# Reshaping a minibinder for an archaeal winged helix protein

The target is an ArnR1-like winged helix-turn-helix domain-containing protein from Archaea, and the sequence shown may be one domain of it.

Target sequence: MVVAKYRPAIKIVLKLLECISKGQSKGRALKTHIIQCANLKTTSAEKYINMLKDAGYIEEKRLAWGAREVIVFELTPLGKSRYEWFKTINDELFVLNEWASE

The binding site is mostly helical. It offers nonpolar and aromatic side chains, including Ile10, Met51, Trp85, Phe86 and Ile89, alongside charged ones such as Lys47, Arg82 and Glu92. Target loops contribute Tyr6, Pro8, Tyr57, Glu98 and Trp99.

The binder has 87 residues and meets this site with helices 3 and 4.

Starting design: SEEILQEFKEEAEGLIKELLGGYISQETLERYIQLIKDAEDVADVDARAEIVLMAFPLTPETFREFFRRYRKVLKRILRKAEEEARQ

Structure prediction before any mutation:
């Protein structure tokens, strides 16, 4: 059943922000790597990424890679601050979150 | 399922008005409410509502309380959706 393994949006957002932060630490947060890291279907990931861009948490940049461009993301200062908030509050509510399975 | 979706939208809109109504302009509030109205399914309502709540510069204490309340709504809505699917 599709409903049996629901991931609340905060868990998805936290994972995406974490994946972007880790990618930046390793040099660059490539879009394809972030989607794989968050274990999301591409269409779902793009929806969340667009929402995070609109909220001002991440920025999209295009970098030259040979004859191509690649899309990378960076956390904004707001995104970095809110990641820490969300992580702390989510951890505090962990025992109350019966829907968080992974 | 359209009934559950509409119920979730109304509850999310109500919480957004309560949480943010005293802190942002009416114009901005109406834009956030419209984001909820435009949601296509339960997961989409949740994504939009949680991002709106996360984007607004509340204090950590206020955010914690409002998110706790929102999670109760989400849990109730998901239970209703699961019950409906069994029938």

All structures and shifts in binding described here are computed, and none has been checked by experiment. Each step makes one or more swaps in the incumbent, the best binder so far, and is judged against it.

## Step 1: T59S and E82D

The binder's loop residue Thr59 grazes target Trp85, and Glu82 in helix 4 grazes target Val3. If you tried T59S and E82D, what outcome for binding would you anticipate?

Result: A predicted improvement, and this variant becomes the incumbent. Ser59 has no lasting contact, while Asp82 rests against target Val2. These small changes do not clearly explain the gain.

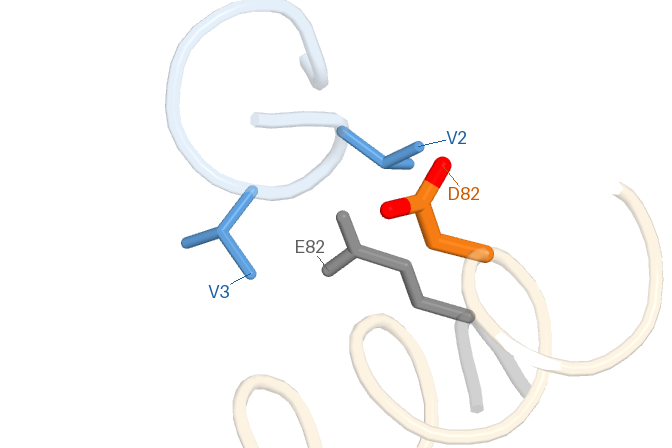
E82D beside target Val2 and Val3, with the old side chain gray, the new one orange and target residues blue. Here and below, any dashes link polar atoms that lie close in one sampled model; the text follows the consensus of the predictions, so the two can differ.

## Step 2: I51Y, P60R and F63E

Ile51 in helix 3 touches target Val13, Tyr48 and Met51. In helix 4, Pro60 and Phe63 meet target Trp85, with Phe63 also reaching target Phe86. Can you tell how binding shifts, if at all, with I51Y, P60R and F63E?

Result: It shifts sharply downward in the prediction, so the incumbent stays. The variant cannot be placed reliably on the target. New charges facing an aromatic patch may be responsible.

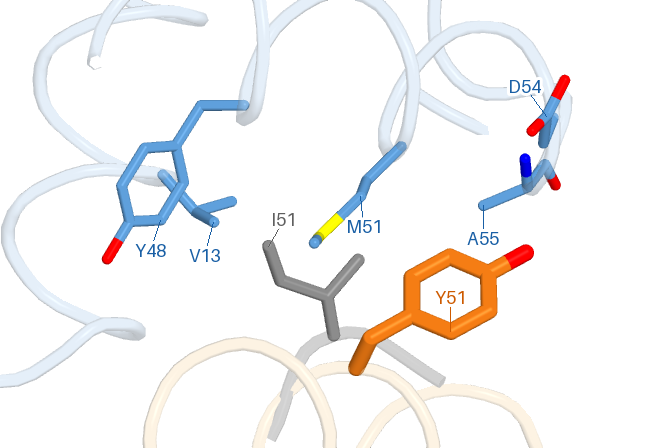
I51Y laid onto the earlier design's pose, near target Val13, Tyr48, Met51 and Asp54.

## Step 3: I51W, F63V and R79F

Binder Ile51 and Phe63 sit as before, while Arg79 in helix 4 skims target Val3 and Ser101. How would binding shift if the binder took on I51W, F63V and R79F?

Result: It is predicted to weaken, and the swaps are dropped. Trp51 keeps only target Met51, Val63 meets target Phe86 and Ile89, and Phe79 hardly engages. Tryptophan may be too bulky here, though its effect is not isolated.

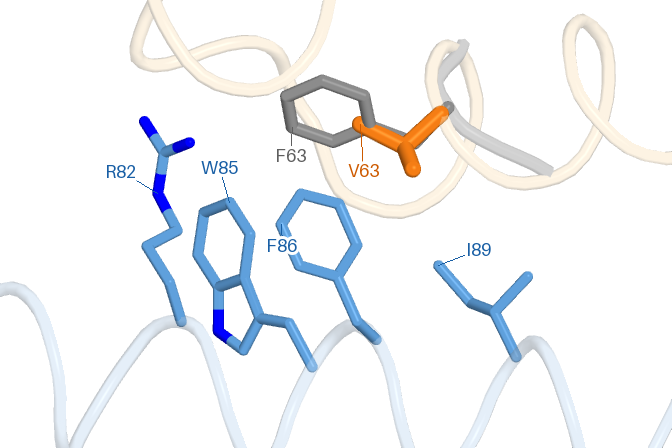
F63V among target Arg82, Trp85, Phe86 and Ile89.

## Step 4: I51V and M54I

One turn from binder Ile51, Met54 lies against target Ile10, Tyr57 and Phe86, and its backbone hydrogen-bonds to target Tyr57 and Arg82. Do I51V and M54I make this binder stickier?

Result: No, it is modelled as far less sticky, and the incumbent holds. No dependable bound arrangement emerges. Both replacements have a shorter reach, so they may leave the nonpolar surface poorly filled.

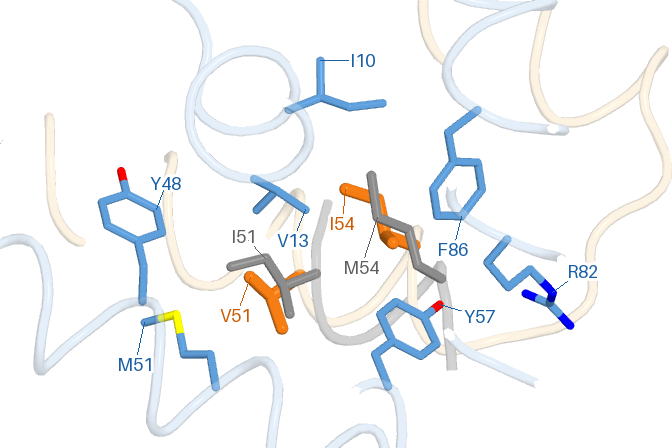
M54I and I51V with target Ile10, Val13, Met51, Tyr57 and Phe86.

## Step 5: R71M

Arg71 in helix 4 only brushes target Pro8, Ile10, Asn90, Phe94 and Asn97. What would you anticipate for binding if you tried R71M?

Result: A large predicted improvement, which is carried forward. Met71 settles against target Pro8, Ile10 and Trp99. Methionine suits these greasy neighbors, although removing arginine's charge and bulk may matter more than the new packing.

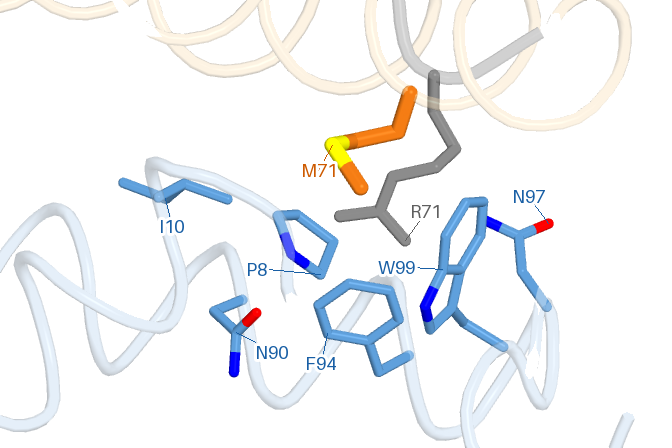
R71M near target Pro8, Ile10, Phe94 and Trp99.

## Step 6: R64W and F67N

In helix 4, Arg64 leans on target Ile89 and forms a salt bridge with target Glu92. Binder Phe67 covers target Ile10, Ile89, Asn90 and Leu93. How does binding shift, if at all, with R64W and F67N?

Result: Computed binding drops steeply, and neither swap is kept. Trp64 touches target Thr88 and Ile89 without the salt bridge, and Asn67 retains only target Ile89. Losing the charge pair and losing nonpolar cover could both contribute.

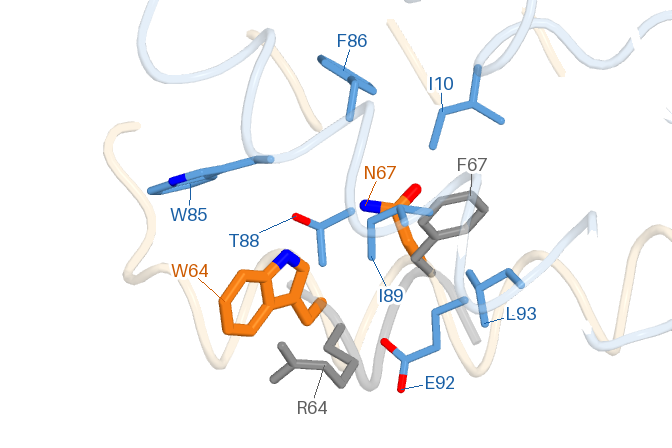
F67N and R64W with target Ile10, Thr88, Ile89, Glu92 and Leu93.

## Step 7: E50I, I51Y and F63A

Glu50 in helix 3 lies among target Ala9, Ile10, Val13 and Met51. Binder Ile51 now touches target Met51, and Phe63 touches target Phe86 and Ile89. How would binding respond to E50I, I51Y and F63A?

Result: It is expected to strengthen, giving a new incumbent. Ile50 contacts target Ala9 and Ile10, Tyr51 spans target Met51 and Asp54, and Ala63 meets target Trp85. Taking a charge out of nonpolar surroundings plausibly helps. Since I51Y also appears in step 2, that decline probably depends on its companions.

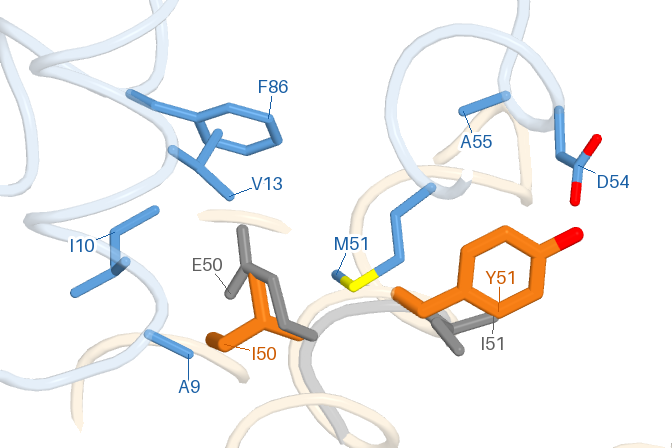
E50I and I51Y beside target Ala9, Ile10, Met51 and Asp54.

## Step 8: F56V, S59T and F67L

In the binder's loop, Phe56 grazes target Arg82 and Ser59 grazes target Trp85. Binder Phe67 sits against target Ile10, Phe86, Ile89 and Leu93. Do F56V, S59T and F67L make the binder stickier?

Result: Yes, stickier by prediction, and all three carry forward. The Val56 backbone hydrogen-bonds to target Arg82, Thr59 stays peripheral, and Leu67 holds target Ile10 and Ile89. The loop may seat better, while leucine apparently supplies enough nonpolar cover.

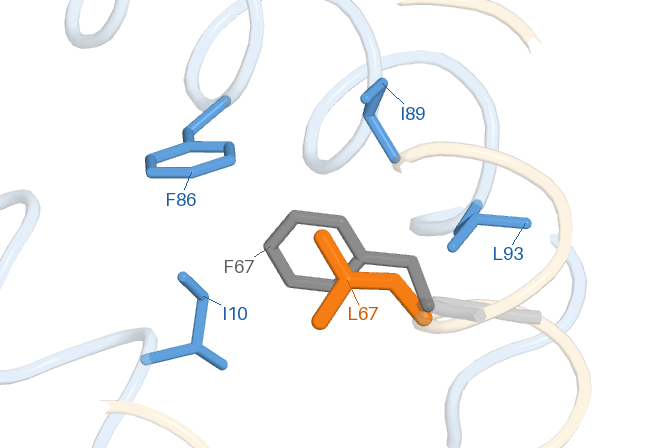
F67L facing target Ile10, Phe86, Ile89 and Leu93.

## Step 9: A47M, P60Q and M71N

Ala47 in helix 3 contacts target Tyr48, Pro60 contacts target Trp85, and Met71 contacts target Pro8, Ile10 and Trp99. If you tried A47M, P60Q and M71N, what would you anticipate?

Result: Essentially no predicted change, so the incumbent remains. Met47 adds target Met51 and Gln60 keeps target Trp85, but Asn71 makes only glancing contact. Binder Asp44 loses its salt bridge to target Lys47. Gains and losses may cancel.

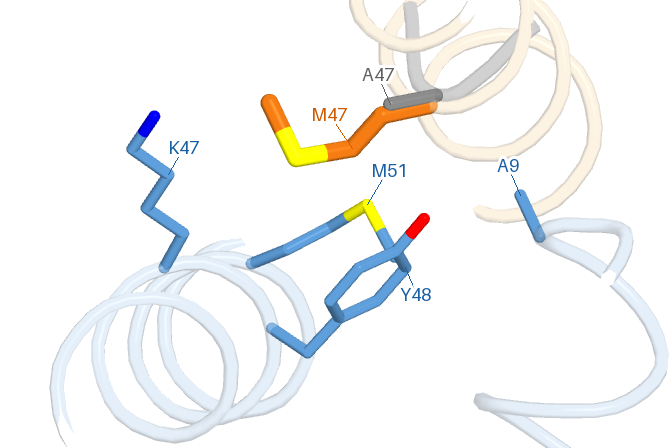
A47M near target Ala9, Lys47, Tyr48 and Met51.

## Step 10: R64P, L74V and L78A

Binder Arg64 pairs with target Glu92. Further along helix 4, Leu74 and Leu78 share target Tyr6 and Trp99, also touching target Pro8 and Val3 respectively. Can you tell how binding shifts with R64P, L74V and L78A?

Result: It shifts downward in the model, and the swaps are discarded. Pro64 loses the salt bridge, Val74 keeps only target Pro8, and Ala78 scarcely reaches target Tyr6. Shorter side chains probably uncover the aromatic rings, and proline may strain the helix.

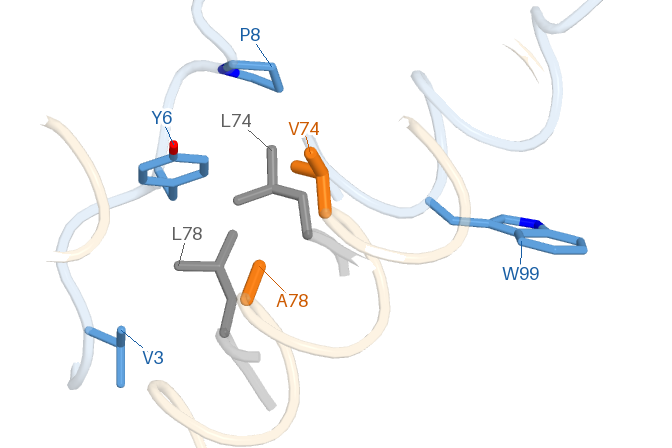
L74V and L78A with target Val3, Tyr6, Pro8 and Trp99.

## Step 11: Y51F and M54Y

Binder Tyr51 hydrogen-bonds to target Asp54, while binder Met54 nestles among target Val13, Met51, Leu52, Ala55 and Tyr57. How would binding shift if the binder took on Y51F and M54Y?

Result: It is predicted to weaken greatly, leaving the incumbent in place. Phe51 lacks the hydroxyl and loses the hydrogen bond. Tyr54 picks up target Ile10 and Phe86, but the backbone bonds from binder positions 54 and 56 to target Arg82 disappear. A rigid ring may fit poorly where methionine can bend, though either swap could be responsible.

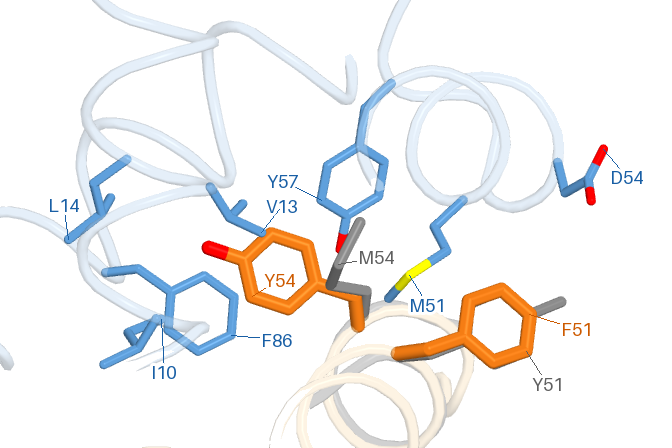
M54Y and Y51F among target Val13, Met51, Asp54, Tyr57 and Phe86.

## Step 12: A47M, A63E and M71H

Binder Ala63 lightly touches target Trp85, Phe86 and Ile89, while Ala47 and Met71 keep the partners they have before step 9. Do A47M, A63E and M71H make the binder stickier?

Result: No, it is computed to be less sticky and is set aside. Met47 spreads over target Lys47, Tyr48 and Met51, Glu63 bonds with target Arg82 and Trp85, and His71 hydrogen-bonds to target Asn97. However, the salt bridge to target Lys47 and the backbone bonds to target Arg82 vanish. Given step 9's similar losses without a decline, partly burying Glu63 may be the real cost.

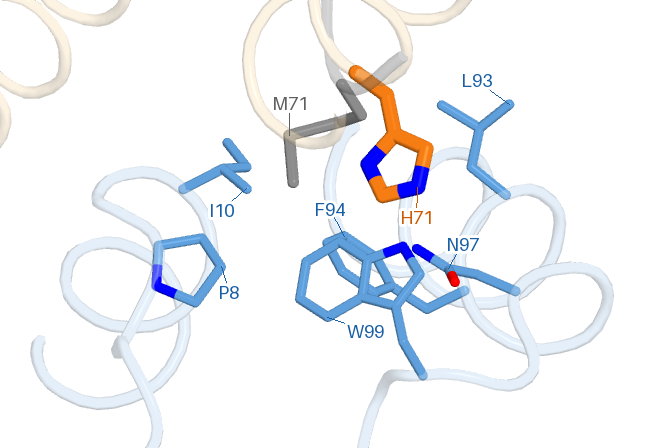
M71H near target Pro8, Ile10, Phe94, Asn97 and Trp99.

## Step 13: A47Y and M71V

Binder Ala47 still rests on target Tyr48, and Met71 on target Pro8, Ile10 and Trp99. What outcome would you anticipate from A47Y and M71V?

Result: Essentially no change in predicted binding, and the incumbent stays. Tyr47 adds target Met51 and hydrogen-bonds to the backbone of target Lys47, whose salt bridge is lost. Val71 meets target Glu98 and Trp99. The variant seems to trade contacts evenly.

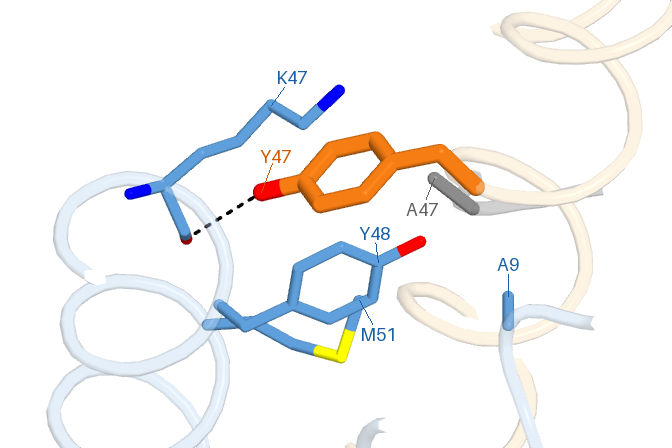
A47Y beside target Ala9, Lys47, Tyr48 and Met51.

## Step 14: T59S, M71H and D82E

Binder Thr59 skims target Trp85, Asp82 skims target Val3, and Met71 occupies the same nonpolar patch. How does binding shift, if at all, with T59S, M71H and D82E?

Result: It shows no appreciable predicted shift, so nothing carries forward. His71 lies against target Phe94 and Trp99, Ser59 remains marginal, and Glu82 has no stable partner. Histidine appears tolerable, which again points to A63E in step 12.

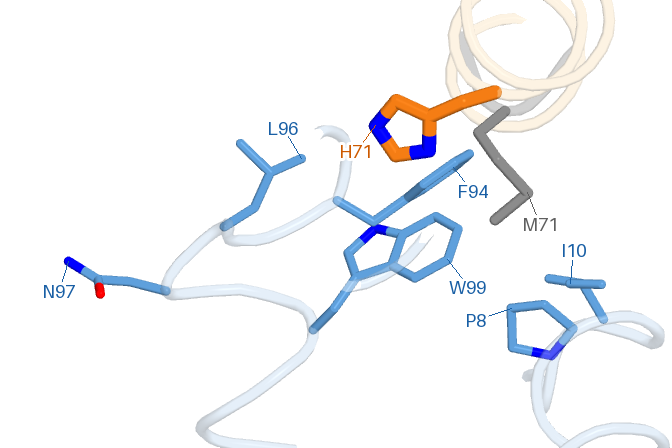
M71H with target Pro8, Ile10, Phe94 and Trp99.

## Step 15: D82I

Asp82, near the binder's end, makes only faint contact with target Val3. How would binding shift if the binder took on D82I?

Result: It is expected to stay about level, and the incumbent holds. Ile82 sits more closely against target Val3, but this edge contact is probably too exposed to matter much.

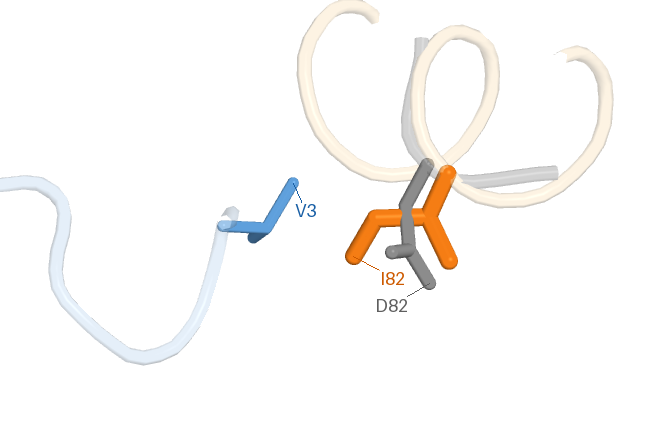
D82I next to target Val3.

## Step 16: P60Y and K75M

In helix 4, Pro60 rests on target Trp85 and Lys75 forms a salt bridge with target Glu98. Do P60Y and K75M make the binder stickier?

Result: No, it is modelled as about equally sticky, and neither swap is kept. Tyr60 covers target Trp85 and Ile89, Met75 gives up the salt bridge, and hydrogen bonds to target Asp54 and Arg82 are lost. Extra packing may offset the missing polar contacts.

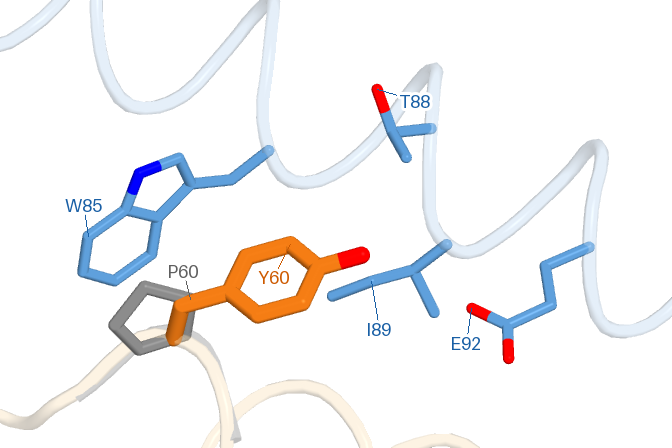
P60Y near target Trp85, Thr88, Ile89 and Glu92.

## The resulting design

The best design overall comes from step 8 and is predicted to bind far better than the start. It carries E50I, I51Y, F56V, F63A, F67L, R71M and E82D, with position 59 back at threonine.

Final sequence: SEEILQEFKEEAEGLIKELLGGYISQETLERYIQLIKDAEDVADVDARAIYVLMAVPLTPETAREFLRRYMKVLKRILRKADEEARQ

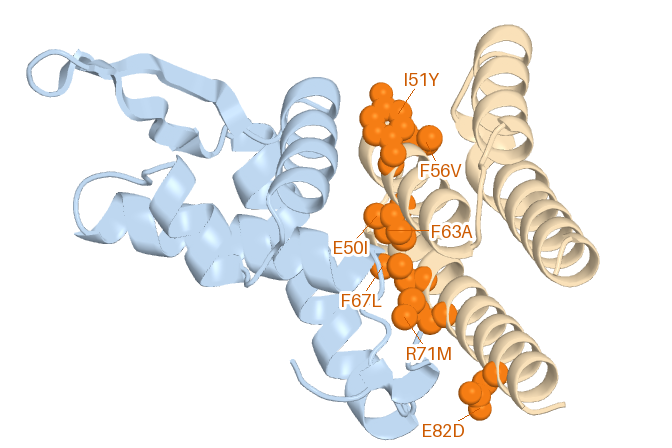
The whole final complex, with the target pale blue, the binder pale orange and side chains that differ from the start as orange spheres.

## What this target wants from a binder

On helix 3, the predictions favor nonpolar isoleucine at 50 against target Ala9 and Ile10, tyrosine at 51 within reach of target Asp54, and flexible methionine at 54. The binder's backbone at 54 and 56 anchors to target Arg82.

On helix 4, they favor a small, uncharged residue at 63, arginine at 64 for target Glu92, and leucines at 67, 74 and 78 to cover target Ile10, Ile89, Tyr6 and Trp99. Methionine at 71 far outperforms arginine, although variants with asparagine, valine or histidine there can hold level. This is the only gain isolated by a single swap, so the other preferences are inferred from combinations. Binder positions 47, 59 and 82 appear permissive, and 60 accepts neutral replacements.

The predictions argue against new charges facing target Trp85 and Phe86, a branched or aromatic residue at binder position 54, a small polar residue at 67, proline or tryptophan at 64, and shortened side chains at 74 and 78.